Variants of a minibinder against a bacterial DUF3630 family protein

The target was a bacterial protein of the DUF3630 family: MISLDFLHGKITYDEFSSLQNLSAEHQLQNLKEDMLQVEYPSGFLLDVGWYPSFDIEGCFQVKIIKDFDWDSPTLSLTSKSIESICSLLDLAQNKINEELKKQNNR

The starting minibinder, which served as the first reference, was: DMPDRLRALTDRVRGLKRRVQRASYLGKPWDPEFDREARALKREIRAKRREVADDPNLEVQLNIDDIEASYERLEAAMEAHIAKLRAA

A model of the two together, with the target as the first chain:
């Protein structure tokens, strides 16, 4: 239902694209952590999940993780709507690409 | 209550999985059984949460003590393994 074709990394886990463009209330049992994981070069990981899982008071979090250091995310953004998250995913991917260019241009 | 307990377990199992990911990435000797067990626990917890969401009366009837005990055993085994790696 949701297109992830704009993501250039390797999708290693995806329970996010099957969500409907509905309010959290109408699909709460499908809103959990670790819904989307996309791997990029140099140890960059793009992660999307709803935190806390199955909790109406939660929100989507988009995180950039370097070297699987979950304690120190490179970027952490939040939103309660699926539409916003797709935009944040694009922003996060652009951030990863910028970081990769910096490392390559040393 | 039961929804809170299941959420707390979900968060704890997520933490264990992330520790395995980090250790594997850093090239540390790691038992793949930890990752398999963590995923199995996560599936069980997810199933219980879905059952309660579909039928709230189950919240009073469900017993998750065995799942919590399994988590505690896995966490202890991982902590012991990490301690062995640091001592070596």
């Amino acid at each position: 239902m949701i297109s992830l074709d704009f993501l250039h990394g390797k999708i290693t886990y995806d329970e996010f694209s099957s969500l409907q463009n509905l309010s959290a209330e109408h699909q709460l049992q499908n809103l959990k952590e670790d819904m989307l994981q996309v791997e990029y070069p140099s140890g960059f990981l793009l992660d999307v999940g709803w935190y806390p899982s199955f909790d109406i008071e939660g929100c989507f979090q988009v995180k950039i993780i370097k070297d699987f250091d979950w304690d120190s995310p490179t970027l952490s953004l939040t939103s309660k709507s699926i539409e916003s998250i797709c935009s944040l995913l694009d922003l996060a991917q652009n951030k990863i690409n910028e970081e990769l260019k910096k490392q390559n241009n040393r | 209550d039961m929804p809170d307990r299941l959420r707390a377990l979900t968060d704890r199992v997520r933490g264990l999985k992330r520790r395995v990911q980090r250790a594997s990435y850093l090239g540390k000797p790691w038992d793949p059984e930890f990752d398999r067990e963590a995923r199995a626990l996560k599936r069980e917890i997810r199933a219980k949460r879905r059952e309660v969401a579909d039928d709230p009366n189950l919240e009073v009837q469900l017993n998750i003590d065995d799942i919590e005990a399994s988590y505690e055993r896995l966490e202890a085994a991982m902590e012991a393994h990490i301690a062995k790696l640091r001592a070596a």

All structures and outcomes described here were predicted by computation, and none was measured.

The first design carried Q21H/R49V/R50M. In the reference, binder Q21 lay against target F68 and hydrogen-bonded to W70, binder R49 touched target S53 and F54, and binder R50 bonded to the backbone of target Q29. In predicted binding, these mutations made the binder inferior to the reference. It could not be placed reliably on the target, perhaps because valine and methionine cannot replace arginine's hydrogen bonds.

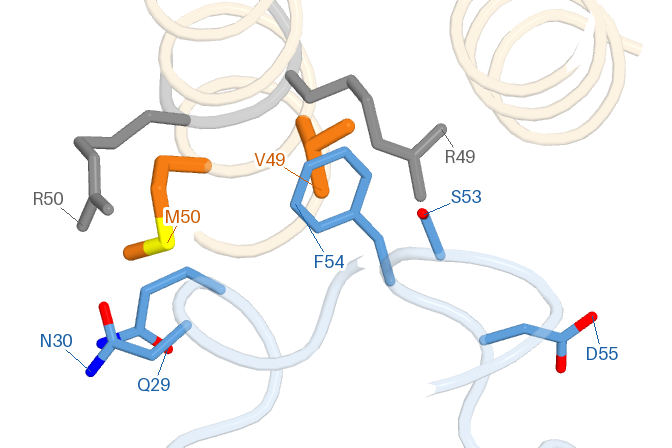
R49V/R50M near target Q29, S53 and F54, with old side chains gray, new ones orange and target residues blue. Only one of the repeated predictions is pictured each time, with dashes for its possible hydrogen bonds; the text goes by what most predictions agree on, which may be fewer bonds.

R7Y/Q21Y/R50H revisited two of those positions and also replaced binder R7, which rested on target P52 and formed a salt bridge with D55. The direction of predicted binding was upward, and this design became the reference. In a shifted pose, Y7 kept target P52 and hydrogen-bonded to D55, Y21 lay against target F68, and H50 had no stable partner. Binder R14 and K17 gained salt bridges to target D34, while binder K42 lost its own. Aromatic packing may have helped, but no single mutation could be credited.

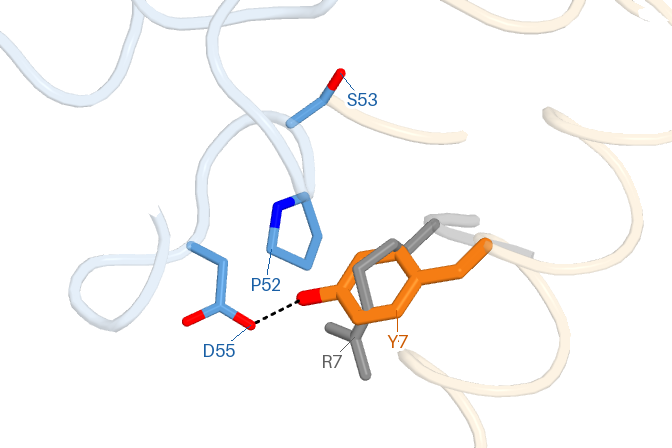
R7Y beside target P52, S53 and D55.

Y25R replaced a first-helix tyrosine that touched target G43, D67 and F68 and hydrogen-bonded to D67. Once it was made, the modelled interaction was severely undermined. No dependable pose emerged, suggesting that a flexible, charged chain could not stand in for the ring, even near an aspartate.

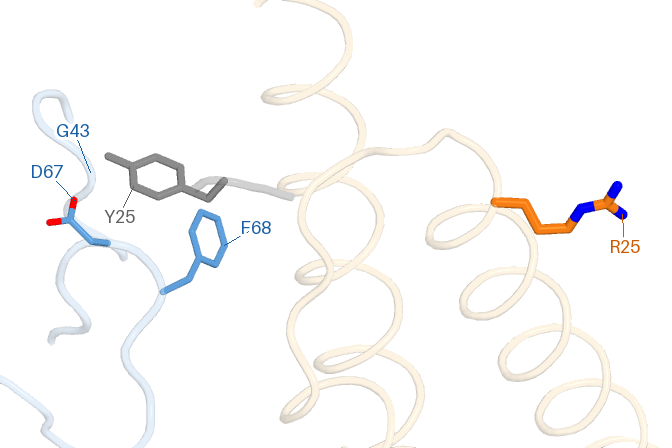
Y25R overlaid on the reference pose, near target G43, D67 and F68.

K17R/R18V/E59I altered binder K17 and R18, both paired with target D34, and binder E59, which sat near the like charge of target D55. R18 also leaned on target W70. With these mutations, the target was expected to be held far more weakly. The binder's position was uncertain. Valine lacks the reach and charge of R18, a plausible cause that this design did not isolate.

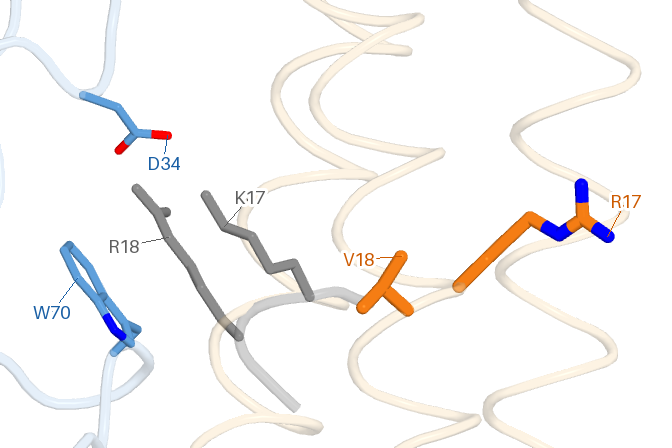
K17R/R18V overlaid on the reference pose, near target D34 and W70.

Y25N/N63W/D66Y removed the binder's Y25 ring and enlarged two third-helix residues lying against target F54, of which D66 also paired with target K32. As a binding partner, the design was predicted to be far inferior to the reference. It had no reliable placement; the lost ring, the lost salt bridge or crowding could each have contributed.

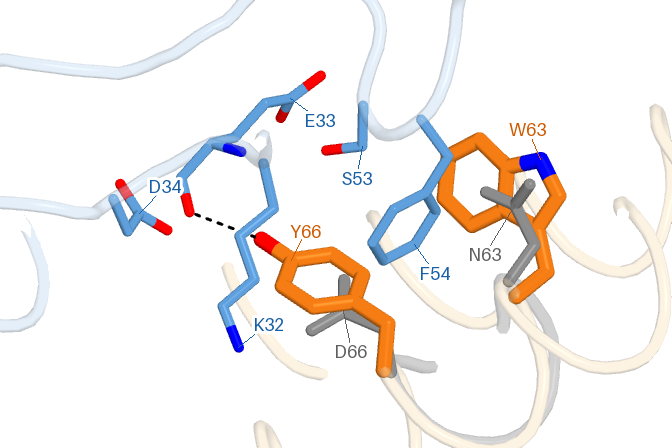
N63W/D66Y near target K32, S53 and F54.

R18N changed only the binder arginine that spanned target D34 and W70. Predicted binding moved sharply downward, and the complex could not be modelled with confidence. Short, neutral asparagine probably could not replace a side chain that supplied both a positive charge and a long packing surface.

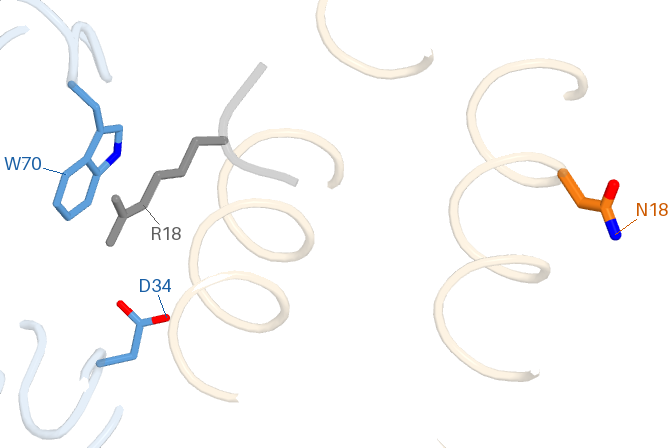
R18N overlaid on the reference pose, near target D34 and W70.

Y7R/E59V/H81Y changed binder Y7, which touched target P52 and D55, binder E59, also near D55, and binder H81, which had no lasting contact. With these changes made, the computed interaction was greatly weakened. No trustworthy pose remained to show which mutation was responsible.

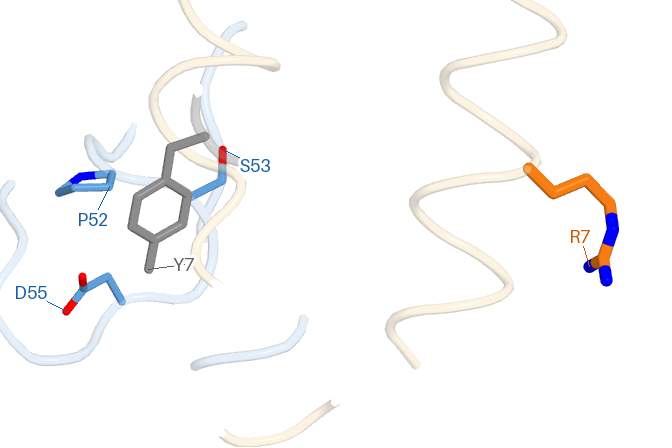
Y7R overlaid on the reference pose, near target P52, S53 and D55.

R14A/Y25W/E59K replaced binder R14, which formed salt bridges with target E33 and D34, enlarged the ring beside target F68, and reversed the charge near target D55. The design was expected to hold the target more weakly. It adopted a different pose in which none of the new residues made steady contact. Losing the R14 bridges or enlarging the ring may have disfavored the earlier arrangement.

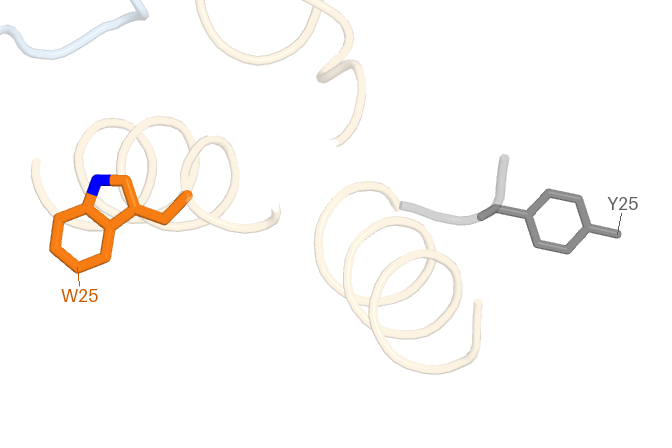
Y25W, with the reference binder overlaid on the variant's pose and no target residue close enough to draw.

D11R reversed the charge of a first-helix aspartate lying close to target E33. For binding the target, it presumably made the binder superior, and the design became the reference. R11 formed a salt bridge with E33, and binder Y7 moved its hydrogen bond from target D55 to E33. The likely reason for the gain was that repulsion had become attraction.

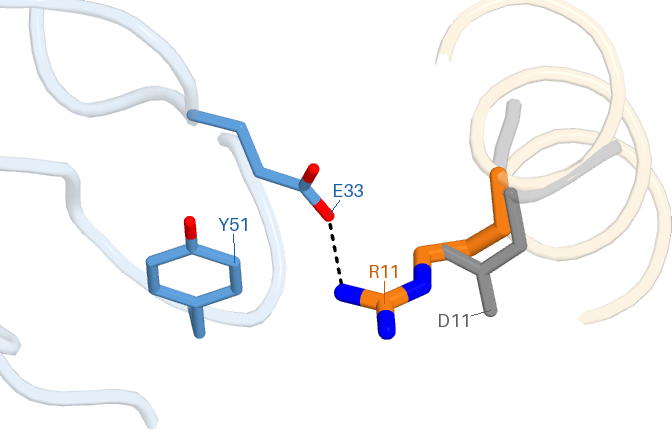
D11R beside target E33 and Y51.

R14A/R18E/L62R replaced two binder arginines that together engaged target E33, D34 and W70, and a third-helix leucine nestled against target Q29 and F54. Computed binding fell steeply, with no well-defined pose. Glutamate would be expected to repel target D34, and arginine might suit the leucine's site poorly, but these effects were not separated.

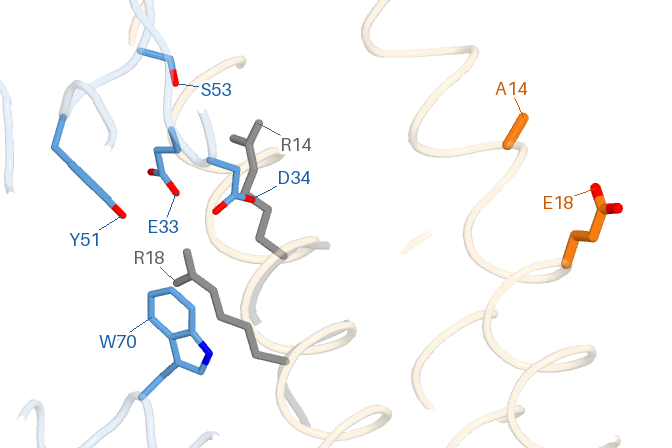
R14A/R18E overlaid on the reference pose, near target E33, D34 and W70.

Y7R was next made alone, replacing a tyrosine that now touched target E33, P52 and S53 and hydrogen-bonded to E33. Once it was made, the predicted interaction was strengthened, and the design became the reference. R7 stayed against target P52 and bonded to the backbone of S53. That bond, or positive charge near an acidic surface, may have helped. The earlier results at position 7 could have reflected the accompanying mutations or the absence of binder R11.

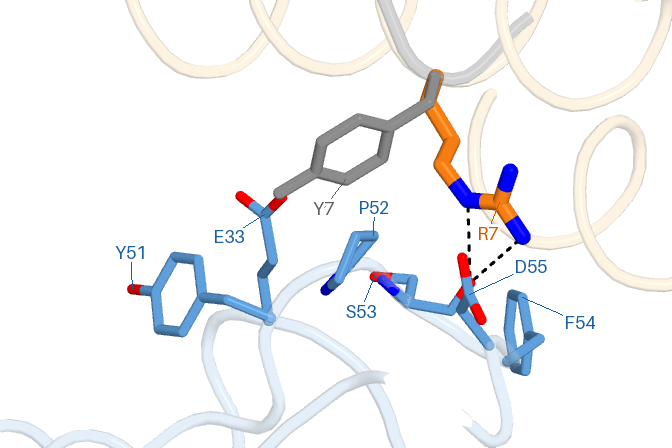
Y7R among target E33, P52, S53 and D55.

R18N/N63I/D66W altered the binder arginine at target D34 and W70 and two residues on target F54, including the aspartate paired with target K32. The modelled hold on the target was far weaker. N18 still touched and hydrogen-bonded to target W70, while I63 and W66 lay against target F54. However, the salt bridges of binder positions 18 and 66 were gone, as was that of R11. Packing apparently did not compensate for the lost charge pairs.

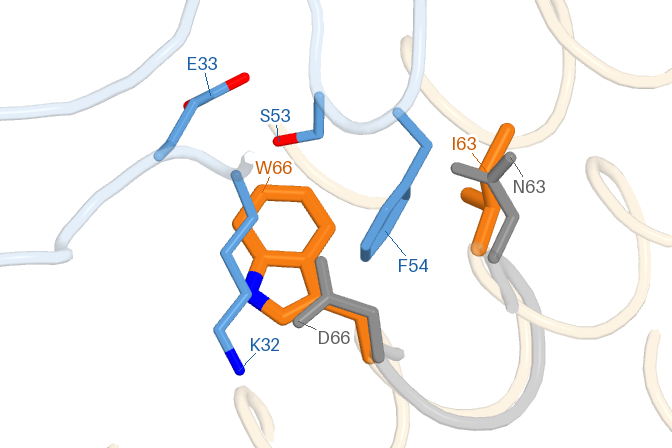
N63I/D66W near target K32, E33 and F54.

K17R alone exchanged the binder lysine paired with target D34 for another basic residue. In predicted binding, it left the binder on par with the reference, which was retained. R17 made the same salt bridge, although binder R14 lost its bond to the backbone of target E33. Either positive side chain seemed to serve.

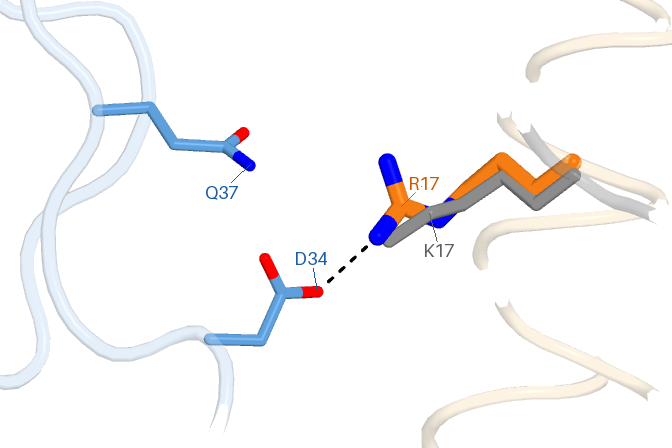
K17R beside target D34 and Q37.

R11L/Y25I/R73H replaced the binder's R11, paired with target E33, its Y25, against target D67 and F68, and its third-helix R73, which engaged target Y13, D34 and Q37. The predicted direction was steeply downward, and no pose could be assigned with confidence. The loss of salt bridges and an aromatic ring together was a likely cause.

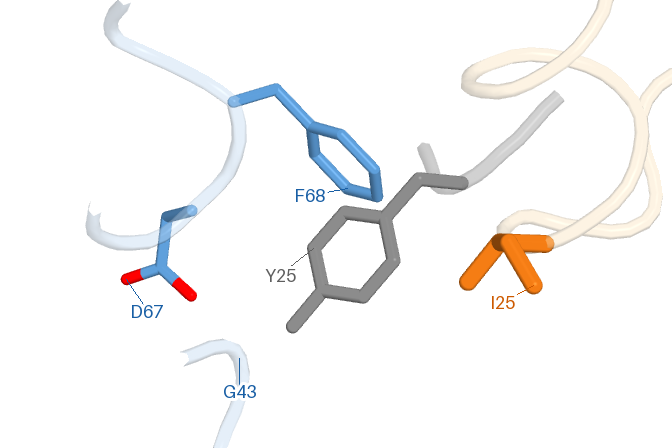
Y25I near target G43, D67 and F68.

L26G removed a first-helix side chain that had no persistent contact with the target. After this mutation, the modelled interaction was weakened. Glycine made no contact either, but binder R22 lost its hold on target D69 and the backbone of D67. Glycine may have loosened the helix locally in this sequence.

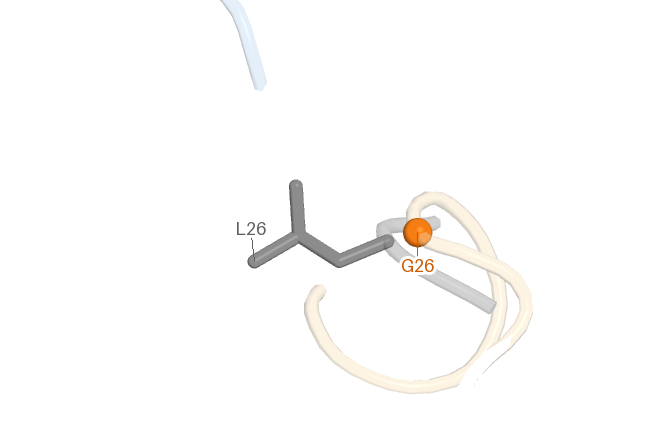
L26G, with no target residue close enough to draw.

K17R/L26G/H50R combined the exchange beside target D34 with mutations at binder L26 and H50, neither of which steadily touched the target. With all three adopted, the target was predicted to be held more tightly, and the design became the reference. R17 kept the D34 bridge, while G26 and R50 had no stable partners. Binder Y21 gained a hydrogen bond to target E39, and binder R14 lost its bridge to target D34 and some contact with E33. Since neither K17R nor L26G had helped alone, H50R or the combination was probably responsible, but the contacts did not explain how.

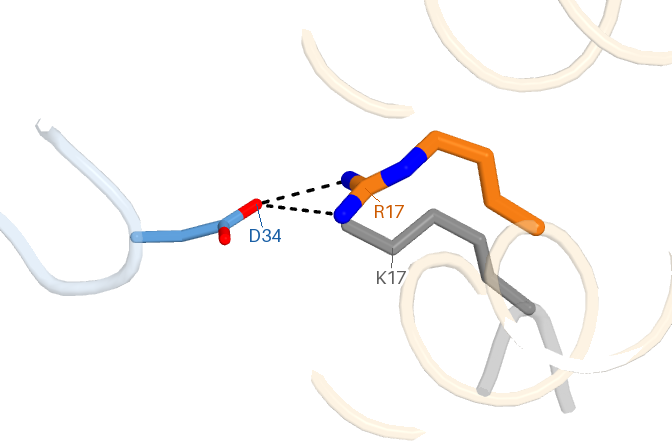
K17R beside target D34.

This design was the best overall, with predicted binding far better than at the start. It carried D11R/K17R/Q21Y/L26G, positions 7 and 50 having returned to arginine. Its sequence was: DMPDRLRALTRRVRGLRRRVYRASYGGKPWDPEFDREARALKREIRAKRREVADDPNLEVQLNIDDIEASYERLEAAMEAHIAKLRAA

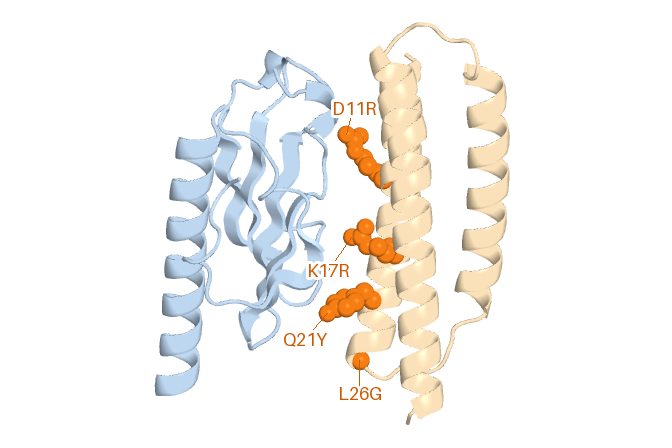
The final complex, with the target pale blue, the binder pale orange and side chains that differ from the start shown as orange spheres.

The predictions favored a positively charged first helix facing the target's acidic pair: arginines at binder positions 11 and 14 for target E33, lysine or arginine at 17 for target D34, and especially arginine at 18, spanning target D34 and W70. They also favored arginine at 7, beside target P52 and S53, and tyrosine at 25, against target F68. With support only from combined mutations, they favored tyrosine at 21, binder L62, N63 and D66 around target F54 and K32, and arginines at 50 and 73. They disfavored acidic residues facing target E33 or D34, short or neutral residues at 18, and every replacement tried for binder Y25. Designs with bulky rings in place of binder D66 also fared poorly, and glycine at 26 was unfavorable when introduced alone.